Engineer: The target is a glycosyl transferase family 1 domain-containing protein from Bacteroidales, possibly a single domain of it: MKIVYCIKSLHPSGGTERVLTTKMNFLAEHTECSVYVILQDEQGAPFFQLSPKVHRISLRVKGKRDYRIALEQTLISLRPDVTVCVGGQELSFINDLKDGSKKVLEFHYTKNFLVNFVKGIRRIPFKSLHLLKVWLIQKRLAHYVKKFDLVVGLTARDVQLWGSPVNMTYVYNPLSFRSSVKSTTQNKEIISVGSFTPAKGMDLLVEAFGRIALRYPDWRLSIYGSGQDYNLLKELIAQYHIESQVSLYEPVRNIGDKMVESSIYAFPSRSDGFGLVLTEAMECGLPCVAFDCECGPREILSPDTGILVPPQDINGFAHALARLMDSDSLRKNMGERAAEEVSRFYPENIMPRWLELFNKLVKNSL

The starting design is a 72-residue minibinder: PSKRERAIAEYTAEMIRLMDEIDVLLAQLLKLILDGDSKEKIKAKYEETMDKIDDIYNVMMNILVLQDSLHD

In silico complex, binder last:
């Protein structure tokens, strides 16, 4: 089976690029599939190591018109069985191309991601008028979703948010790494990892920790990331007088090592896609505290592996942290369960579902 | 500012410009409808407006990709 993935670039270091690289590498190395990636405008080398068995085609086009011409010519030449769209510029035209391949839309964001994005823009005037434009965008997306032979969402809840279209299903994102070393959960450190944007909710985490930090003077909070909220986080840390307990770190490549050295993962997101970092924390043997934000956390965590807190309930989040901080045995037991249960997200347990979906599409083409 | 932060700022400015253009296009579409203009002119303005909506979507996606990146 010949499979083509379309993406603007693999140079970014985000969740989409990580997941897509993991999936393409698995298909190319562990299945009979011929895997191609078509890069619209690659901007630089792939950030994550792409298997040499994945065929890379770089179009080097910037505009939608040039992209349409180059993509159609390339797909006609390749004659793939399946072509996968991840929501780039090709979304508006890929189903009109005459290459004959089955067309799959793969979501890496939830249905409400644009609404949540606009709500997260600080100090934006006339926000209700901008939300009207987002509603128009969502109507356009719904129009395009109906054109695909298959649409694959991130979670069962995300499919429900789309109204359970007959052409839509979900497949959980596969975990991108394994850790042979697990956290002991005995070090008095909470870790969180993510961009410093309103969506990732690091401000809510600092507030939650600030409300209990005086009771736990030997506990530390380590936050890895960067972004627009950096100064807001520094101000909150100062406001709560917790500079001695809370550290903001630049992103690091060895985040798994930092997770293994910590004892609690905090996932304070207001909005997220799948929540891949949550599965990474579980692989490192961390018990997790998460807001039950739209989609990922409730489908990743169980009561044995973490504590779900109602969205934006800062006191509830602080209480959940305190429960884990107070009990060495609870942290250890939940961390061990997390490391066991996360195996359901291993590529060898996720990717057979993708192969089943692709095989069904190709057989039905006849 | 980092290369990533500069790119986010440029896309954000572009997003704001496109949102302002959409306001103008929506006002023009409404005027055509209220004046009872030809179906052909209304359809053409609607399609122009929807193409600009697609452009805003793509700019928002570029911002989200950059925000989700762990490194510059």
């Amino acid at each position: 089976m010949k499979i083509v993935y379309c993406i603007k670039s693999l140079h970014p270091s985000g969740g989409t690029e990580r997941v897509l690289t993991t999936k393409m590498n698995f298909l190319a190395e562990h299945t009979e599939c011929s895997v191609y990636v078509i890069l619209q405008d690659e901007q630089g080398a792939p950030f994550f190591q792409l298997s040499p068995k994945v065929h890379r085609i770089s179009l080097r086009v910037k505009g939608k018109r040039d992209y349409r011409i180059a993509l159609e010519q390339t797909l006609i030449s390749l004659r793939p069985d399946v072509t996968v769209c991840v929501g780039g510029q090709e979304l508006s035209f890929i189903n009109d191309l005459k290459d004959g391949s089955k067309k799959v839309l793969e979501f890496h964001y939830t249905k409400n991601f644009l609404v949540n994005f606009v709500k997260g823009i600080r100090r934006i005037p006339f926000k209700s008028l901008h939300l009207l434009k987002v509603w128009l965008i969502q109507k356009r997306l719904a129009h395009y979703v109906k054109k695909f032979d298959l649409v694959v969402g991130l979670t069962a809840r995300d499919v429900q948010l789309w109204g359970s279209p007959v052409n839509m299903t979900y497949v959980y994102n596969p975990l991108s790494f394994r850790s042979s070393v697990k956290s002991t959960t005995q070090n008095k450190e909470i870790i969180s990892v993510g961009s410093f944007t309103p969506a990732k909710g690091m401000d809510l985490l600092v507030e939650a920790f600030g409300r209990i930090a005086l009771r736990y003077p030997d506990w530390r909070l380590s936050i890895y990331g960067s972004g627009q909220d950096y100064n807001l986080l520094k101000e909150l840390i100062a406001q709560y007088h917790i500079e001695s307990q809370v550290s903001l770190y630049e992103p690091v490549r060895n985040i798994g090592d930092k997770m293994v050295e910590s004892s609690i993962y905090a996932f304070p997101s207001r909005s997220d896609g799948f929540g891949l970092v949550l599965t990474e924390a579980m692989e490192c043997g961390l018990p997790c505290v998460a807001f039950d934000c739209e989609c990922g956390p409730r489908e990743i965590l169980s009561p044995d592996t973490g504590i779900l807190v109602p969205p934006q309930d800062i006191n509830g989040f602080a209480h959940a942290l305190a429960r884990l901080m107070d009990s060495d045995s609870l942290r250890k037991n939940m961390g061990e369960r997390a490391a066991e249960e996360v195996s359901r997200f291993y590529p060898e347990n996720i990717m057979p579902r993708w192969l089943e979906l692709f095989n069904k599409l190709v057989k039905n083409s006849l | 500012p980092s290369k990533r932060e500069r790119a986010i700022a440029e896309y954000t400015a572009e997003m704001i410009r496109l949102m302002d253009e959409i306001d103008v296009l929506l006002a023009q579409l409404l005027k055509l409808i209220l004046d009872g203009d030809s179906k052909e002119k209304i359809k053409a303005k609607y399609e122009e407006t929807m193409d600009k909506i697609d452009d805003i979507y793509n700019v928002m996606m570029n911002i989200l990709v950059l925000q989700d990146s762990l490194h510059d």

What site does it occupy?

Analyst: One part is helical, with the target's hydrophobic Phe113, Leu114, Phe117, Leu136 and Ile137 alongside its charged Lys133 and Arg140. Another is made of loops bearing Pro12, Ser13, Phe47 and Tyr109. The binder reaches them mainly through its second helix and the tail that follows. All structures and outcomes here are predicted rather than measured.

Engineer: With that design as the template, what does M61Y do?

Analyst: It is predicted to weaken binding. Met61, in the binder's second helix, rests against the target's Tyr109 and Phe113. The tyrosine leaves both and only grazes target residues such as Val86 and Gly87. The rigid ring apparently fails to settle where the flexible methionine fits in this template.

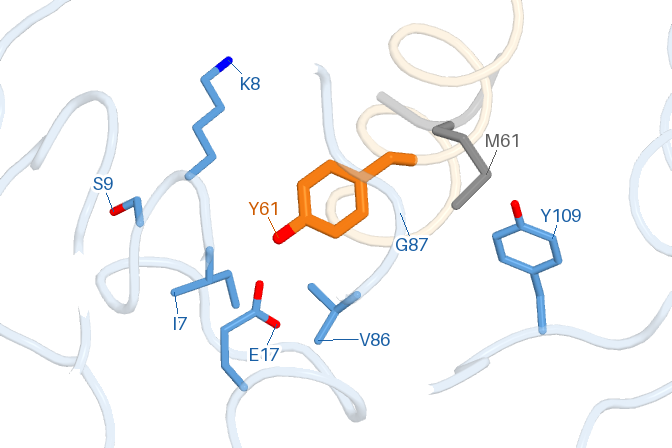
M61Y, with the old side chain gray, the new one orange, and target residues including Val86, Gly87 and Tyr109 blue. Each close-up shows one of several predicted models, with close polar atoms joined by dashes; the description keeps to bonds found in a majority of the models.

Engineer: What about H71M, in the tail?

Analyst: By the score, it makes little difference, so the template stays. Methionine keeps the backbone hydrogen bond to the target's Ser13 and still lies against Phe47, Pro251, Val252 and Arg253. Those contacts don't seem to require histidine's ring.

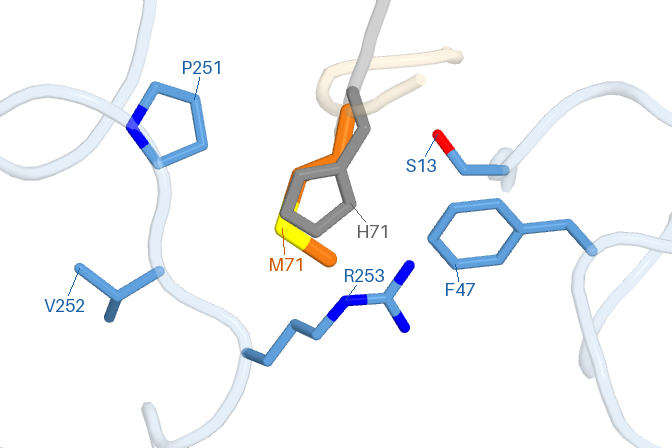
H71M beside the target's Ser13, Phe47, Pro251, Val252 and Arg253.

Engineer: And M60Q, in the second helix?

Analyst: That mutant is far less likely to bind, by the model. The binder's Met60 nestles among the target's Leu114, Phe117 and Ile137. The mutant cannot be placed reliably, so its contacts are unknown, but burying a polar amide among hydrophobic side chains is probably costly.

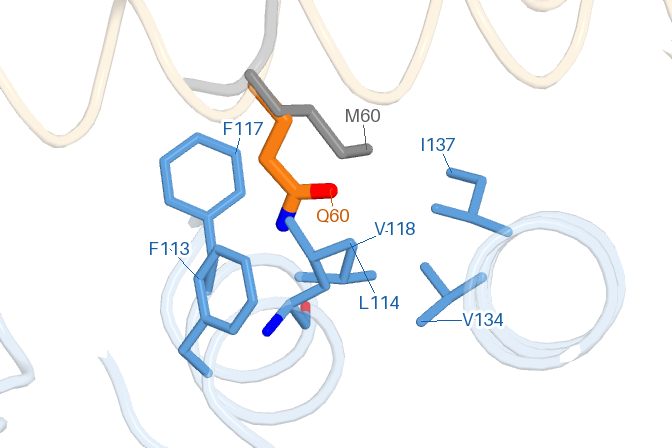
M60Q overlaid on the template's pose, near the target's Leu114, Phe117 and Ile137.

Engineer: How does V65N fare?

Analyst: It is computed to be unfavorable. Val65, late in the binder's second helix, touches the target's Pro12. Asparagine instead forms hydrogen bonds to the target's Thr16, Glu17 and Tyr109. New salt bridges appear elsewhere, but hydrogen bonds to the target's Gly87, Lys8 and Ser13 disappear. The added polar contacts may not repay those losses and the cost of shedding water.

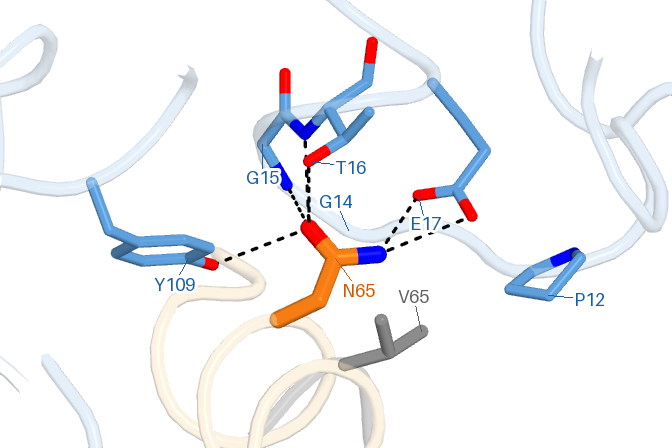
V65N with the target's Pro12, Thr16, Glu17 and Tyr109.

Engineer: Suppose Y57G, S69T and H71V come together.

Analyst: The combination is far inferior by the score, and no dependable pose emerges. In the template, Tyr57 of the second helix contacts the target's Leu91, Ile137 and Leu141 and hydrogen-bonds to the Gly87 backbone, while the tail's Ser69 and His71 bond to the target's Ser13. Glycine removes the ring and tends to destabilize helices, making it a plausible cause, though its effect isn't isolated.

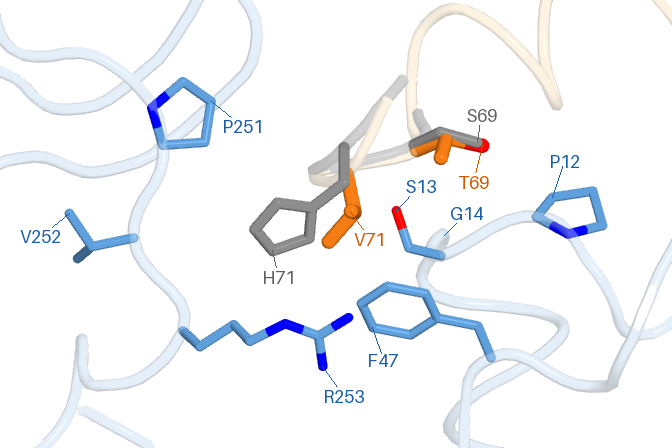
H71V and S69T overlaid on the template's pose, near the target's Ser13, Phe47 and Pro251.

Engineer: What happens with L70F?

Analyst: It is predicted to strengthen binding, and this mutant becomes the template. The tail's Leu70 offers only a backbone hydrogen bond to the target's Ser13. Phenylalanine keeps that and presses against Ser13, Phe47 and Pro251, likely because a flat ring suits aromatic and proline surfaces. The binder's His71 shifts away from Pro251, and both it and Asp72 gain hydrogen bonds to the target's His11.

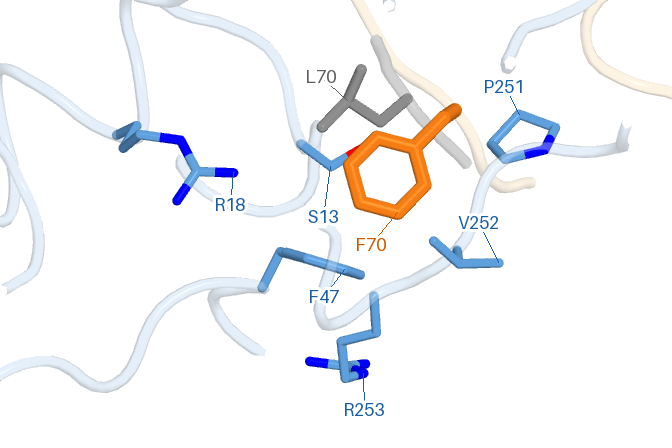
L70F among the target's Ser13, Phe47 and Pro251.

Engineer: On that template, what of M60F, Q67Y and H71Y?

Analyst: Together they are computed to be strongly unfavorable. The binder's Phe60 keeps the target's Leu114 but trades Phe117 and Ile137 for Phe113. Tyr67, near the helix's end, adds contact with Phe117, while Tyr71 leaves the target's His11 for Val252 and Arg253. The binder's Ile53 and Ser69 also lose contacts. The larger rings may disturb the fit, but none can be blamed individually.

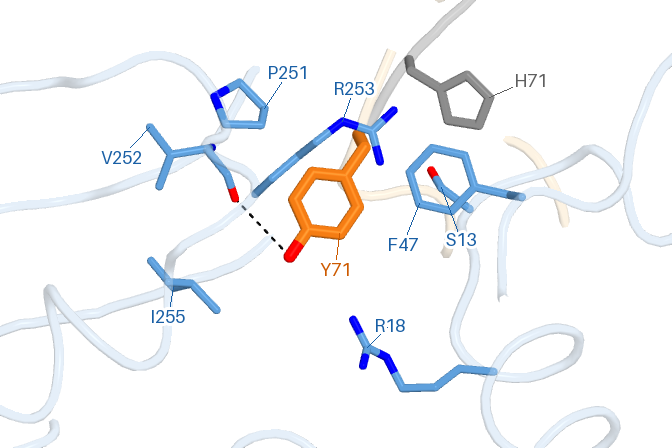
H71Y beside the target's Ser13, Phe47, Val252 and Arg253.

Engineer: And I56L?

Analyst: This mutant is superior by the score and is carried forward as the template. Ile56, in the binder's second helix, touches the target's Ile137, whereas leucine reaches Lys133 too. Branching farther from the backbone may let it meet the lysine's hydrocarbon stem, and leucine generally suits helices better. The binder's Tyr11 also gains a hydrogen bond to the target's Lys8.

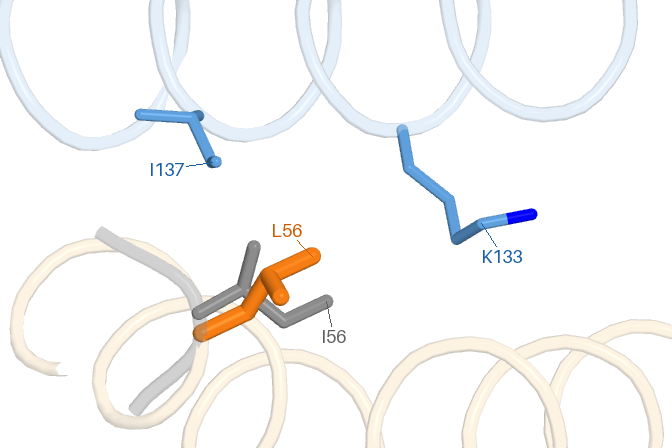
I56L with the target's Lys133 and Ile137.

Engineer: What does D51Y do?

Analyst: Predicted binding is about the same, and the template is kept. Asp51, in the binder's second helix, forms a salt bridge with the target's Lys64, while tyrosine finds no lasting partner. That bridge seems to contribute little, as is common for charge pairs exposed to water.

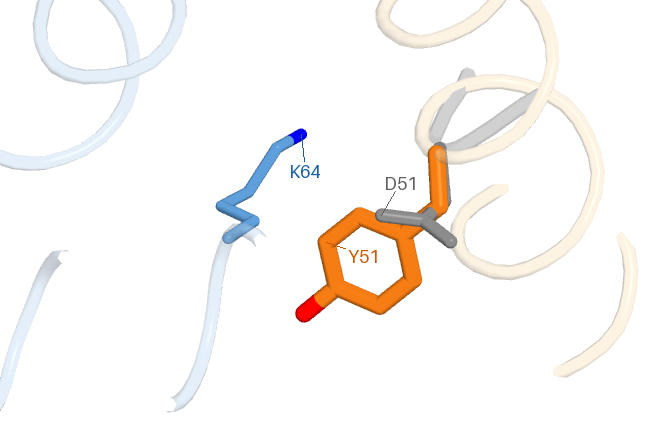
D51Y and the target's Lys64.

Engineer: How about I53K, in the same helix?

Analyst: The model makes it less likely to bind. The binder's Ile53 sits against the target's Leu136 and Ile137, and lysine retains only Ile137. The binder's Leu26 loses Leu136 as well. A charged, flexible side chain probably covers this hydrophobic patch poorly.

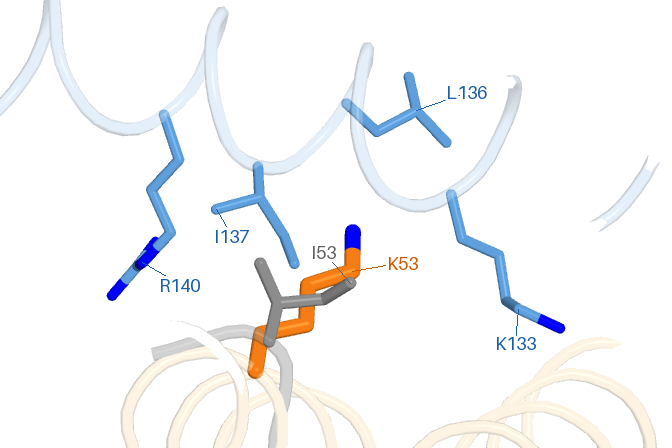
I53K near the target's Lys133, Leu136, Ile137 and Arg140.

Engineer: What comes of combining L64R, F70D and D72T?

Analyst: They are predicted to weaken binding. In the second helix, Arg64 keeps the target's Phe113 but exchanges Phe117 for Tyr109. In the tail, Asp70 holds only the target's Pro251, giving up Ser13 and Phe47, and Thr72 moves from the target's His11 to Phe47 and Val252. Putting charges in place of hydrophobic side chains may be the cost, although the mutations aren't separated.

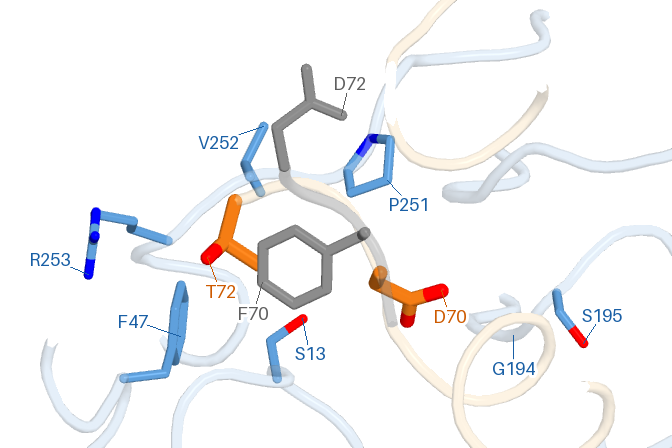
F70D and D72T with the target's Ser13, Phe47, Pro251 and Val252.

Engineer: And M61Y with L64V and H71N?

Analyst: That set is computed to be favorable, and all of it enters the template. The binder's Tyr61 now preserves methionine's contacts with the target's Tyr109 and Phe113, touches Gly87 and hydrogen-bonds to the Val86 backbone. Val64 keeps the target's Phe113 and Phe117 and adds Tyr109. Asn71 retains the bond to the target's His11 and adds bonds to Ser13, though the binder's Asn62 and Asp68 lose hydrogen bonds. Since M61Y alone is unfavorable in the starting design, context seems to matter. Perhaps the smaller valine, a helical turn away, makes room for the ring, but no single mutation can take the credit.

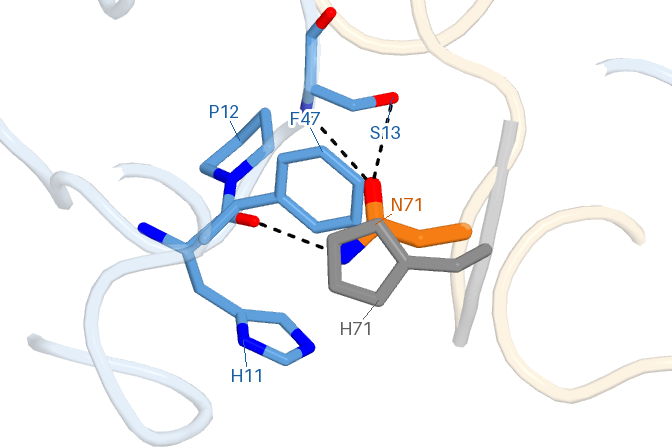
H71N beside the target's His11, Pro12, Ser13 and Phe47.

Engineer: What about Y11F, in the first helix?

Analyst: It is level by the score, so the template keeps Tyr11. Removing the hydroxyl removes the hydrogen bond to the target's Lys8, which phenylalanine merely brushes. That bond appears dispensable.

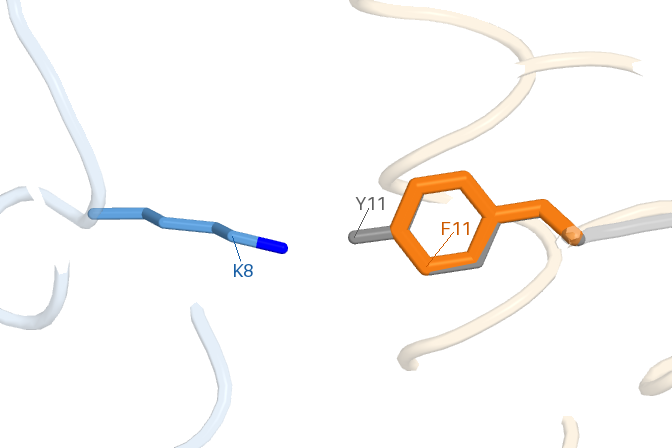
Y11F and the target's Lys8.

Engineer: How does Y57W compare?

Analyst: It is inferior by the score. Tryptophan keeps tyrosine's hydrogen bond to the target's Gly87 and all its packing partners, including Leu91, Phe113 and Ile137, so its own contacts don't explain the result. The binder's Leu56 loses the target's Lys133, and Tyr61 loses Gly87, which may reflect crowding by the larger ring.

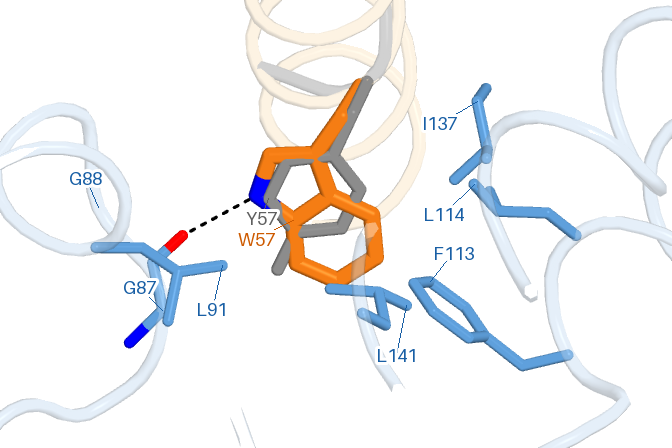
Y57W among the target's Gly87, Leu91, Phe113, Leu114, Ile137 and Leu141.

Engineer: And D51E?

Analyst: It is computed to be neutral and isn't adopted. In this template the binder's Asp51 only skims the target's Lys64, and the longer glutamate does the same. As with D51Y, the position seems to matter little.

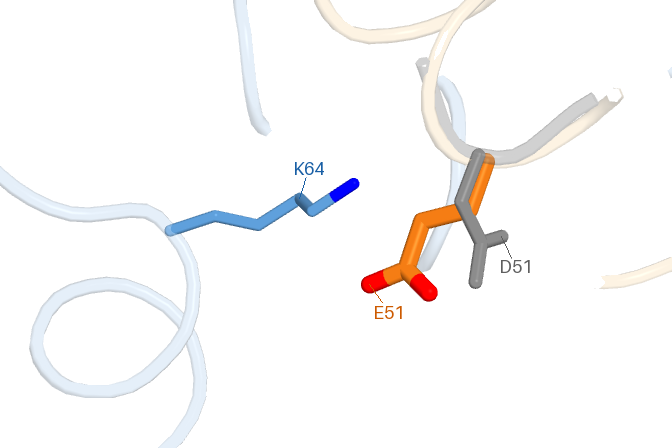
D51E and the target's Lys64.

Engineer: What do Y57A, V65A and D68E do together?

Analyst: By the model, that mutant is much less likely to bind, and its placement is too uncertain to assign contacts. Alanines remove the binder's Tyr57 ring from its hydrophobic surroundings and trim Val65, which meets the target's Pro12. Asp68, at the helix's end, has only glancing contacts beforehand. Losing the ring is a likely cause, consistent with the Y57G combination, but neither mutant isolates it.

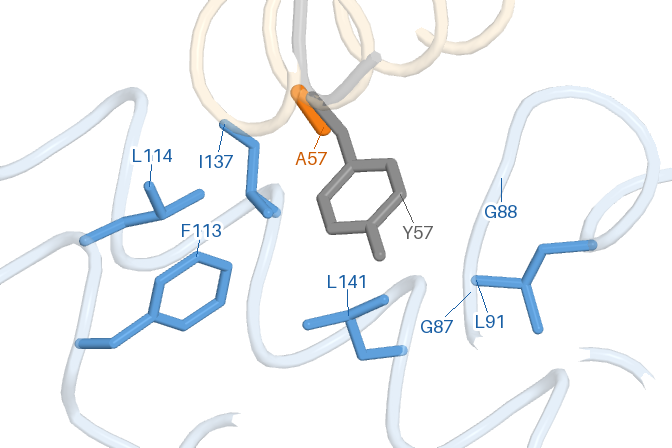
Y57A overlaid on the template's pose, near the target's Gly87, Leu91, Ile137 and Leu141.

Engineer: Which design ranks highest overall?

Analyst: The one carrying I56L, M61Y, L64V, L70F and H71N. It is far superior to the start by the score, and its interface is predicted with confidence. Its sequence is: PSKRERAIAEYTAEMIRLMDEIDVLLAQLLKLILDGDSKEKIKAKYEETMDKIDDLYNVMYNIVVLQDSFND

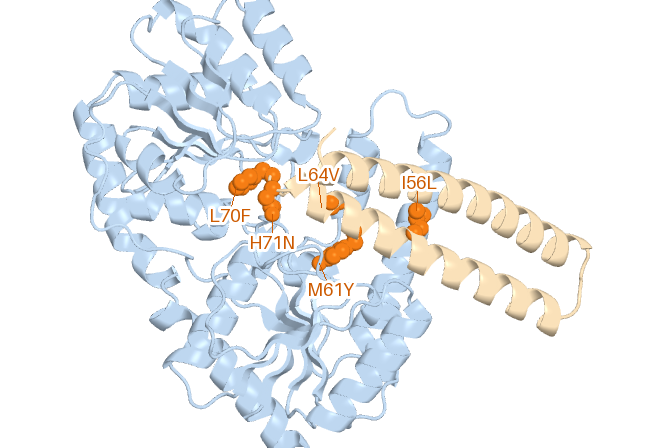
The whole final complex, with the target pale blue, the binder pale orange and side chains that differ from the start as orange spheres.

Engineer: So what does this target want from a binder?

Analyst: The predictions favor a hydrophobic face on the second helix, with side chains sized to fit. The binder's Ile53 and Leu56 cover the area around the target's Ile137, and Met60 lies against Leu114 and Phe117. At binder position 57, tyrosine combines broad packing with a hydrogen bond to the target's backbone. Tyr61 is favored in the company of Val64 and Asn71, and the small, nonpolar Val65 suits the target's Pro12.

In the tail, they favor an aromatic ring at 70 against the target's Phe47 and Pro251, along with hydrogen bonds to its His11 and Ser13. Binder positions 11 and 51 tolerate the substitutions tried.

They argue against polar or charged replacements at 53, 60 and 65, and against tryptophan at 57. Less certainly, because those mutations come in groups, they also disfavor removing the ring at 57, placing charges at 64 and 70, or putting larger rings at 60, 67 and 71 together.